The target was a NUDIX hydrolase from Streptomyces, possibly a single domain of the full protein. The site addressed by the binder, a nanobody, comprised a helix near the target's N-terminus and neighboring loops and strands rich in acidic residues.

Target sequence: MDDDARRAWSRTVAYFRCLDEHATHRHHFRHTDEDGNHWYFEAVPDRDELVVIKQPEVTGSGRLLRYSWQHLEDAHGFLTDQPIDPAEDPVETVTAEEFGRVWAG

Starting nanobody: DVQLVESGGGLVQAGGSLRLSCAASGFKFSILFMYWGRQAPGKGREWVSDIVGNNRLKYYASSVKGRFTISRDNAKNTLYLQMNNLKPEDTALYYCVKATPTDDGYIIEVWGQGTQVTVSS

Predicted complex (target, then binder):
Amino acid sequence: MDDDARRAWSRTVAYFRCLDEHATHRHHFRHTDEDGNHWYFEAVPDRDELVVIKQPEVTGSGRLLRYSWQHLEDAHGFLTDQPIDPAEDPVETVTAEEFGRVWAG
Amino acid sequence: DVQLVESGGGLVQAGGSLRLSCAASGFKFSILFMYWGRQAPGKGREWVSDIVGNNRLKYYASSVKGRFTISRDNAKNTLYLQMNNLKPEDTALYYCVKATPTDDGYIIEVWGQGTQVTVSS
């Protein structure tokens, strides 16, 4: 019960952590939604998908929310487990420098 | 608040199949920490299956491996359990669990009410 939940959580952390620690190339994107929230993504390849491993969000009010394997979910949001498809998703490529500035706050 | 509603249970003969659904709702919801469990009459709760990533890694209890398949549809916030070749031993209340870590290291579990699966011999 509590052990089952910890196992599921640990497996999830391990999956995203392994991707973060072994990435050979990183992609960076942003999306601004209709409410003025700025979503950023750092994604890495896992087979044929780009998996998001870091996700800062700057809300319309200026609040910074950060999600990664170190902080997967809270009362305000969560790290997406939907892969990024640059051809289909409403995202723009950004530089690693722009992403890093947002991530650092 | 997160709410979990299981469906798809029922009475089925041994060898039959059922597909369970767990619909999750709430304005801040993630499937990342969801899993299936079951509780047979007079027994403790048993973990059945969990899933990691976008249908990337799937894990099963040895008693159901090869017969059950977990999946999820993120667009519908729904977790599924396809159960094939059912046996009387699979008779149980089946439930989904959402596990949410807290800042102080505790894990909060939200449980559905469950859906009854009864397998007749």

All structures and effects on binding described here came from computation, and none was measured in an experiment. Residues are numbered sequentially along each chain, not by an antibody convention. Every change was made in the nanobody, and each design was built from and compared with the baseline, the best design up to that point.

## Design 1: positions 54, 59 and 100

With N54→L + Y59→I + T100→Q, predicted affinity decreased. In CDR2, N54 had rested against target P83 and Y59 against target R11, while T100 in CDR3 had grazed target E73. The variant could not be placed reliably, so its contacts were unknown, and the starting nanobody remained the baseline.

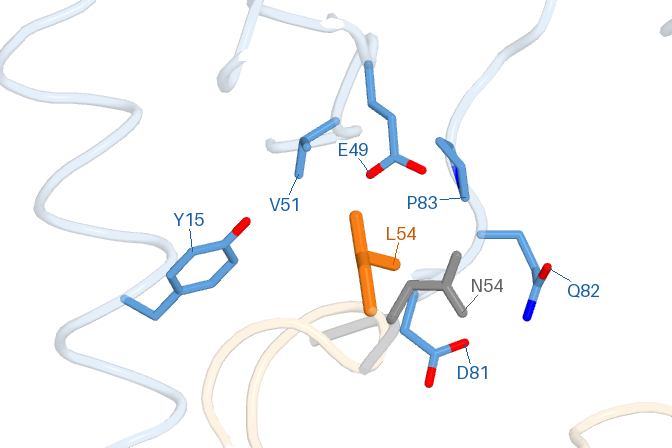
N54→L near target Y15, D81 and P83, with the old side chain in gray, the new one in orange and target residues in blue. Throughout, dashed lines are the polar contacts of just the one model drawn; only those that persist from model to model count as bonds in the text.

## Design 2: position 50

D50→G was computed to be unfavorable and was dropped. D50 in CDR2 had formed a salt bridge with R11 on the target helix. No dependable complex emerged, but glycine has no side chain to pair with arginine, making the lost charge a likely cause.

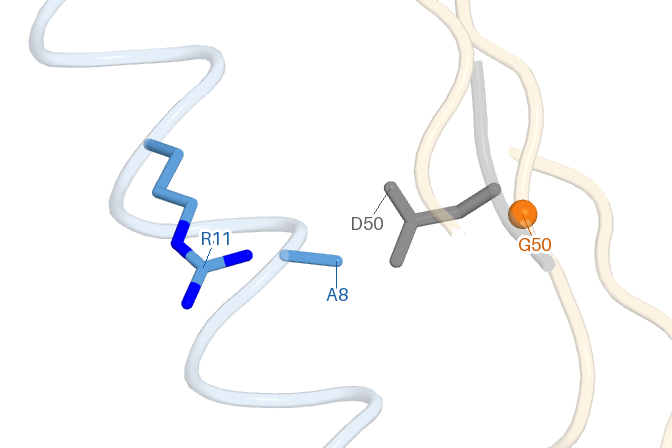
D50→G beside target A8 and R11.

## Design 3: positions 52, 107 and 109

V52→E + I107→V + E109→Y came out behind in the prediction and was not kept. V52 had nestled against target R11, T12 and Y15, and both I107 and E109 had touched target A5. Crowding a carboxylate against the helix may have been costly, although the variant's position was uncertain and no change was tested alone.

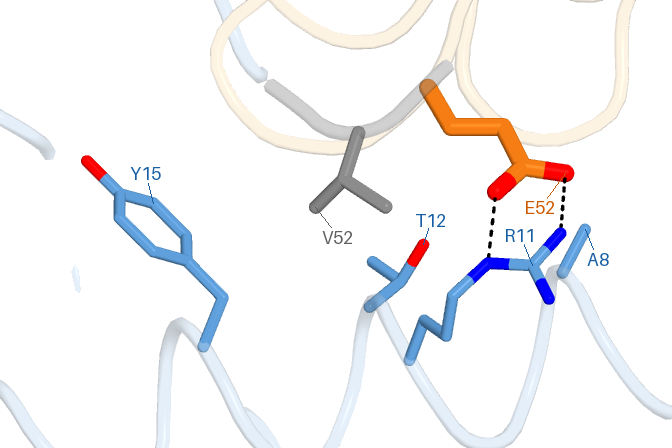
V52→E among target A8, R11, T12 and Y15.

## Design 4: position 56

R56→Q left predicted affinity about the same, so the baseline kept arginine. R56 in CDR2 had made salt bridges with target D46 and E49. Glutamine preserved the contact with target Y15 and hydrogen-bonded to target R47 and E49. Those bonds, together with relief of the repulsion from target R47, may have offset the lost salt bridges.

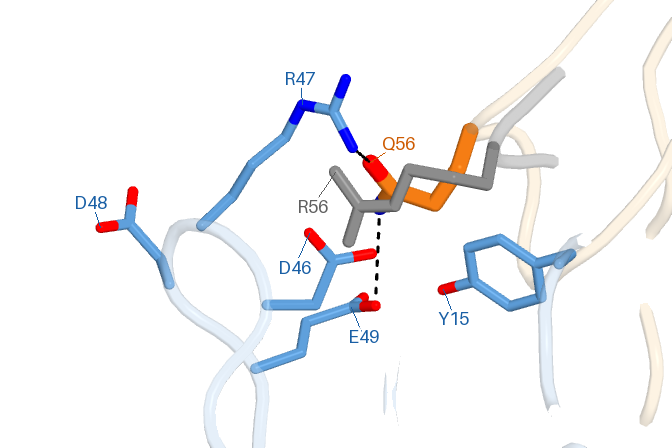
R56→Q near target Y15, D46, R47 and E49.

## Design 5: position 98

K98→F made the nanobody less likely to bind, by the model, and was discarded. K98 in CDR3 had formed a salt bridge with target E73. The variant had no trustworthy placement, plausibly because an uncharged ring could not replace that pairing.

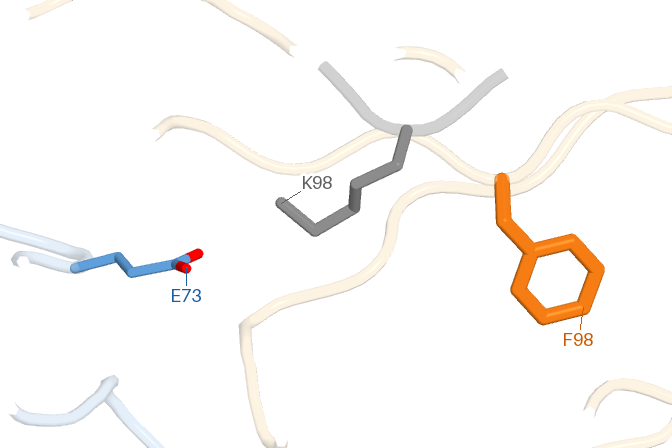
K98→F beside target E73.

## Design 6: positions 52, 59 and 109

After V52→I + Y59→R + E109→D, the modelled interface deteriorated, and the baseline stood. V52 and Y59 had both leaned on target R11, and E109 had lain against target M1 and A5. Arginine at 59 could have repelled target R11, but without a reliable structure this remained conjecture.

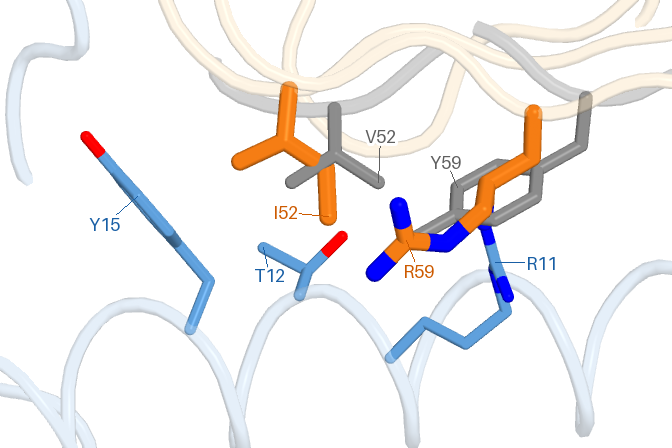
V52→I and Y59→R near target R11, T12 and Y15.

## Design 7: positions 29, 35 and 57

F29→M + Y35→R + L57→G lowered predicted affinity and was set aside. F29 had only brushed target F78, whereas Y35 had covered target D4 and A5, and L57 had met target Y15. The new contacts could not be established, but two of the changes probably disturbed packing at opposite ends of the helix.

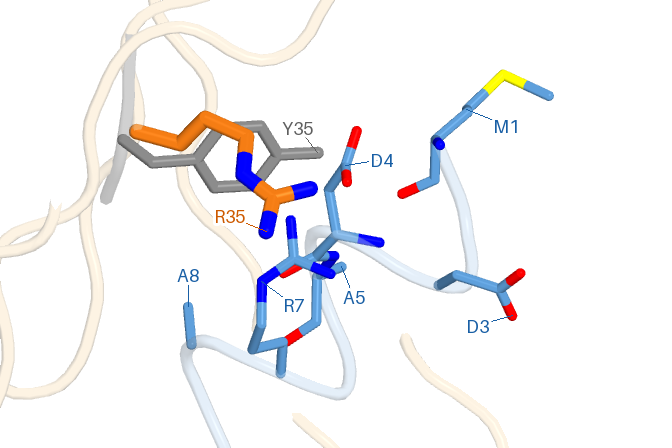
Y35→R near target D4, A5 and A8, with the variant laid onto the earlier design's pose.

## Design 8: positions 29, 53 and 105

F29→W + G53→A + G105→F came out level in the prediction and was not adopted. W29 stayed peripheral, like the phenylalanine before it. A53 gained firmer contact with target Y15, and the backbone at 105, previously unengaged, hydrogen-bonded to target R6. However, the nanobody's L32 and V52 lost contact with target F16 and Y15, respectively, so gains and losses may have cancelled.

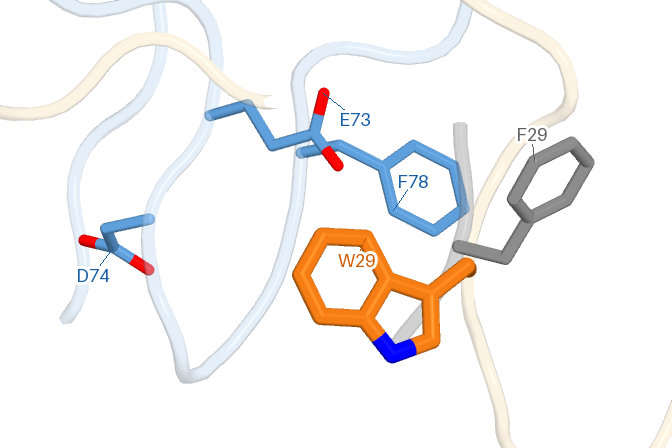
F29→W near target E73, D74 and F78.

## Design 9: positions 33, 103 and 109

With F33→Y + D103→T + E109→S, predicted affinity increased, and this design became the baseline. F33 in CDR1 had sat against target W9, T12 and L72. Tyrosine kept those contacts, reached target A8 and hydrogen-bonded to target E73. S109 made less contact than glutamate but removed a negative charge near target D2, while T103 had no lasting contact. Either the new bond or the reduced repulsion could have accounted for the gain.

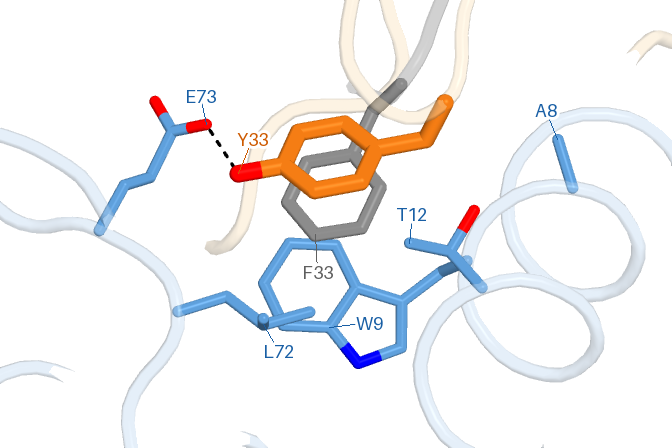
F33→Y among target A8, W9, T12, L72 and E73.

## Design 10: positions 30, 33 and 107

S30→F + Y33→F + I107→S was computed to be unfavorable, leaving design 9 in place. F30 touched target F78 as serine had, but F33 lacked the hydrogen bond to target E73. I107 in CDR3 had lain across target A5, R6 and W9, whereas serine scarcely reached target A5. That lost nonpolar packing may have contributed.

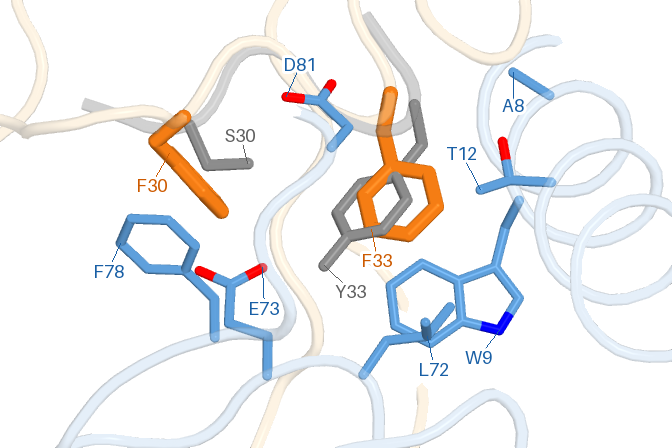
Y33→F and S30→F near target W9, T12, E73 and F78.

## Design 11: position 50

D50→L fell far behind in the prediction and was rejected. In this baseline, D50 had paired with both R7 and R11 of the target, and the leucine variant gave no credible complex. Since neither glycine nor leucine could stand in for aspartate, the position appeared to need its charge and not simply its bulk.

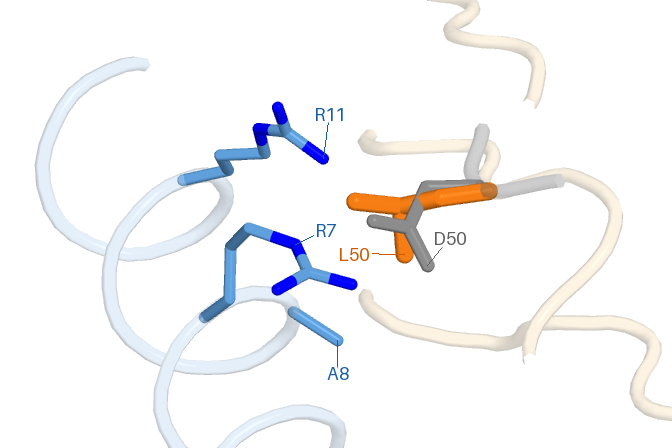
D50→L near target R7, A8 and R11, with the variant laid onto the earlier design's pose.

## Design 12: positions 31 and 56

The I31→V + R56→Y variant was less likely to bind, by the model, and was not retained. V31 skimmed target D81 just as isoleucine had. Y56 lay against target R47 and E49 but gave up salt bridges to target D46, D48 and E49 and packing with target Y15. Glutamine had been tolerated here, perhaps because it supplied hydrogen bonds that tyrosine did not, though V31 may also have mattered.

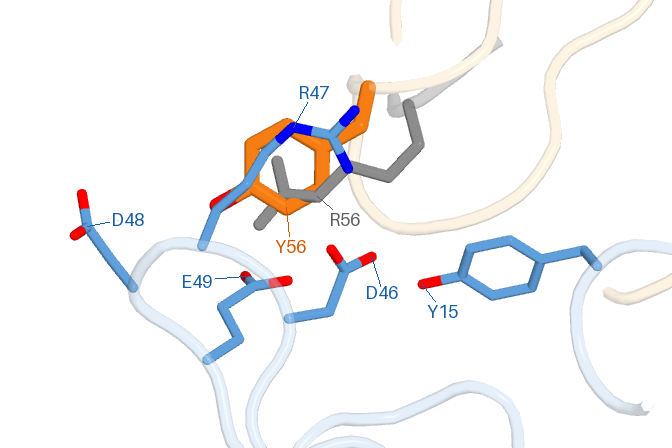
R56→Y near target Y15, D46, R47, D48 and E49.

## Design 13: position 31

I31→L improved the modelled interface and was carried forward. Isoleucine had made only glancing contact with target D81, and leucine had no persistent partner, so direct contacts did not explain the gain. Elsewhere, the nanobody's S30 and Y35 acquired hydrogen bonds to target E73 and D2, respectively, suggesting that CDR1 had settled differently.

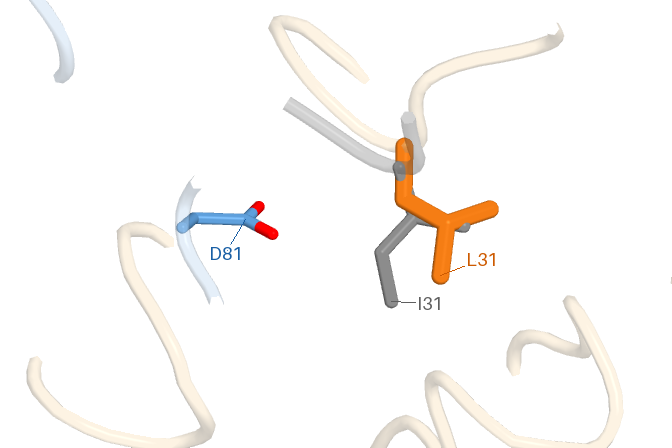
I31→L near target D81.

## Design 14: positions 30 and 35

Predicted affinity decreased sharply with S30→N + Y35→W, and design 13 remained the baseline. S30 had hydrogen-bonded to target E73, while Y35 had bonded to target D2 and rested on target D4 and A5. Both replacements were larger and lacked the hydroxyl, which may explain why no convincing bound arrangement was found.

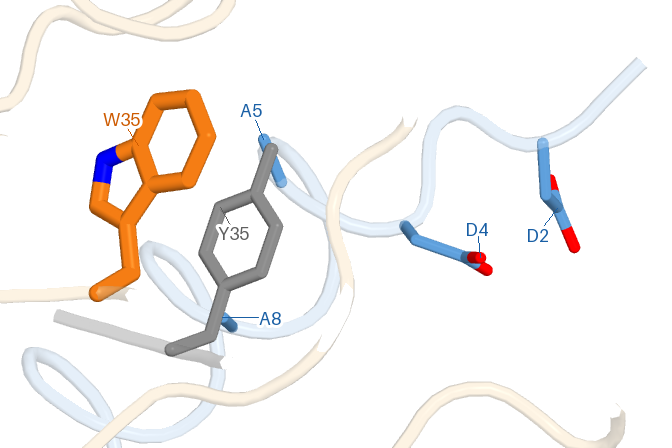
Y35→W near target D2, D4, A5 and A8.

## Design 15: position 32

L32→V was computed to be strongly unfavorable and was dropped. L32 in CDR1 had lightly touched target T12, F16, L72, E73, F78, L79 and D81, whereas valine retained only a faint contact with target T12. Leucine's extra reach probably filled the space between helix and loop, where individually weak contacts could add up.

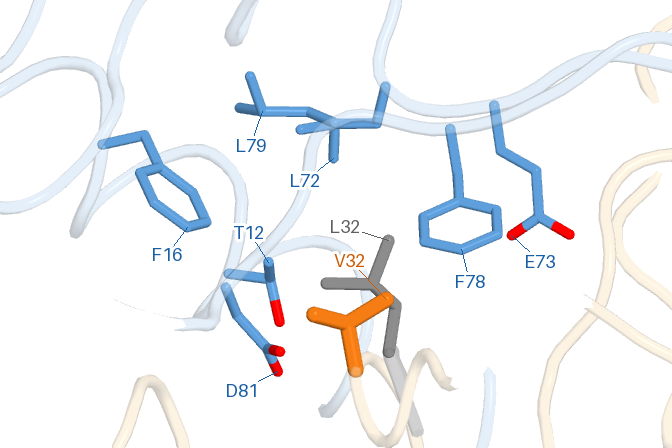
L32→V among target T12, F16, L72, F78 and D81.

## Design 16: positions 98 and 101

With K98→H + P101→L, the modelled interface deteriorated greatly, and neither change was kept. Histidine, shorter than lysine and mostly neutral, lost the salt bridge to target E73. P101 had rested on target W9, but leucine merely grazed target E73. Removing proline may also have loosened CDR3.

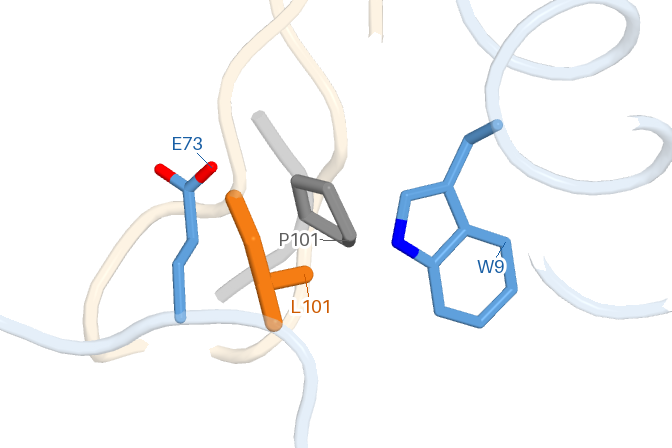
P101→L near target W9 and E73.

## Design 17: positions 33 and 103

Y33→A + T103→D came out ahead in the prediction and became the baseline. Y33 had contacted target W9, T12 and L72, by now without its hydrogen bond to target E73. Alanine sat against target A8 and W9. The nanobody's L32 gained packing with target F16, as did Y35 and D50 with target A8, so the smaller residue may have let its neighbors approach the helix. Position 103 had no stable contact before or after, although an effect of its restored charge could not be excluded.

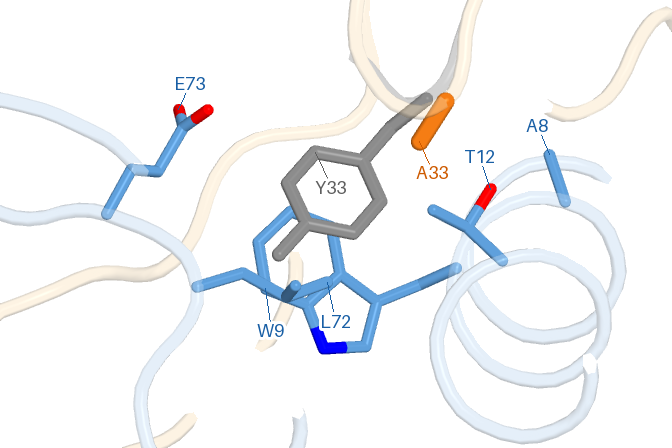
Y33→A among target A8, W9, T12, L72 and E73.

## Design 18: positions 28 and 30

K28→Q + S30→W made binding less likely, by the model, and was not adopted. K28 in CDR1 had lain along target H76 and hydrogen-bonded to its backbone, whereas glutamine touched target F78 instead. W30 preserved serine's hydrogen bond to target E73 and its contact with target F78. The lost hold on target H76 or the bulk of tryptophan could have been responsible.

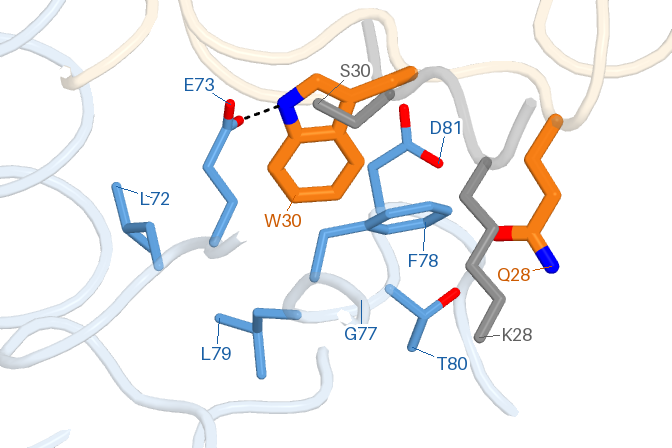
S30→W and K28→Q near target E73, G77 and F78.

## What the predictions favor

Design 17 was the best overall and came out far ahead of the starting nanobody in the prediction. Its net changes were I31→L + F33→A + E109→S.

Final nanobody: DVQLVESGGGLVQAGGSLRLSCAASGFKFSLLAMYWGRQAPGKGREWVSDIVGNNRLKYYASSVKGRFTISRDNAKNTLYLQMNNLKPEDTALYYCVKATPTDDGYIISVWGQGTQVTVSS

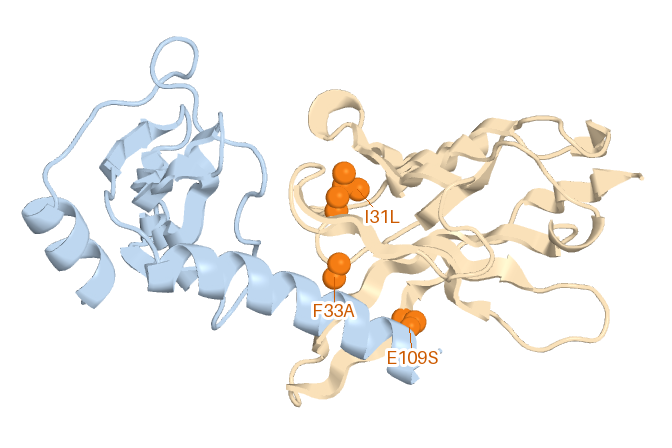
The whole final complex, with the target in pale blue, the nanobody in pale orange and side chains that differ from the start as orange spheres.

The predictions favored a binder that combined close packing along the target helix with complementary charges around it. The clearest charge requirements were D50 opposite target R11 and K98 opposite target E73. R72 also paired with target D81, but was never varied. At 56, facing target E49 and its neighbors, either arginine or glutamine served.

For packing, the strongest evidence supported leucine at 32, long enough to reach target F16. Y35, V52, L57, Y59, P101 and I107 lined the helix, while K28 and S30 held the target loop around E73 and H76, although these were changed only in combination. Leucine was preferred at 31, apparently for indirect reasons. A small residue at 33 and a neutral serine at 109 each belonged to a favorable combination.

The changes to avoid, by the model, were removing the charge at 50 or 98 and shortening L32. More tentatively, the predictions argued against enlarging S30, replacing Y35 or P101, and trimming the nonpolar side chains that lay against the target helix.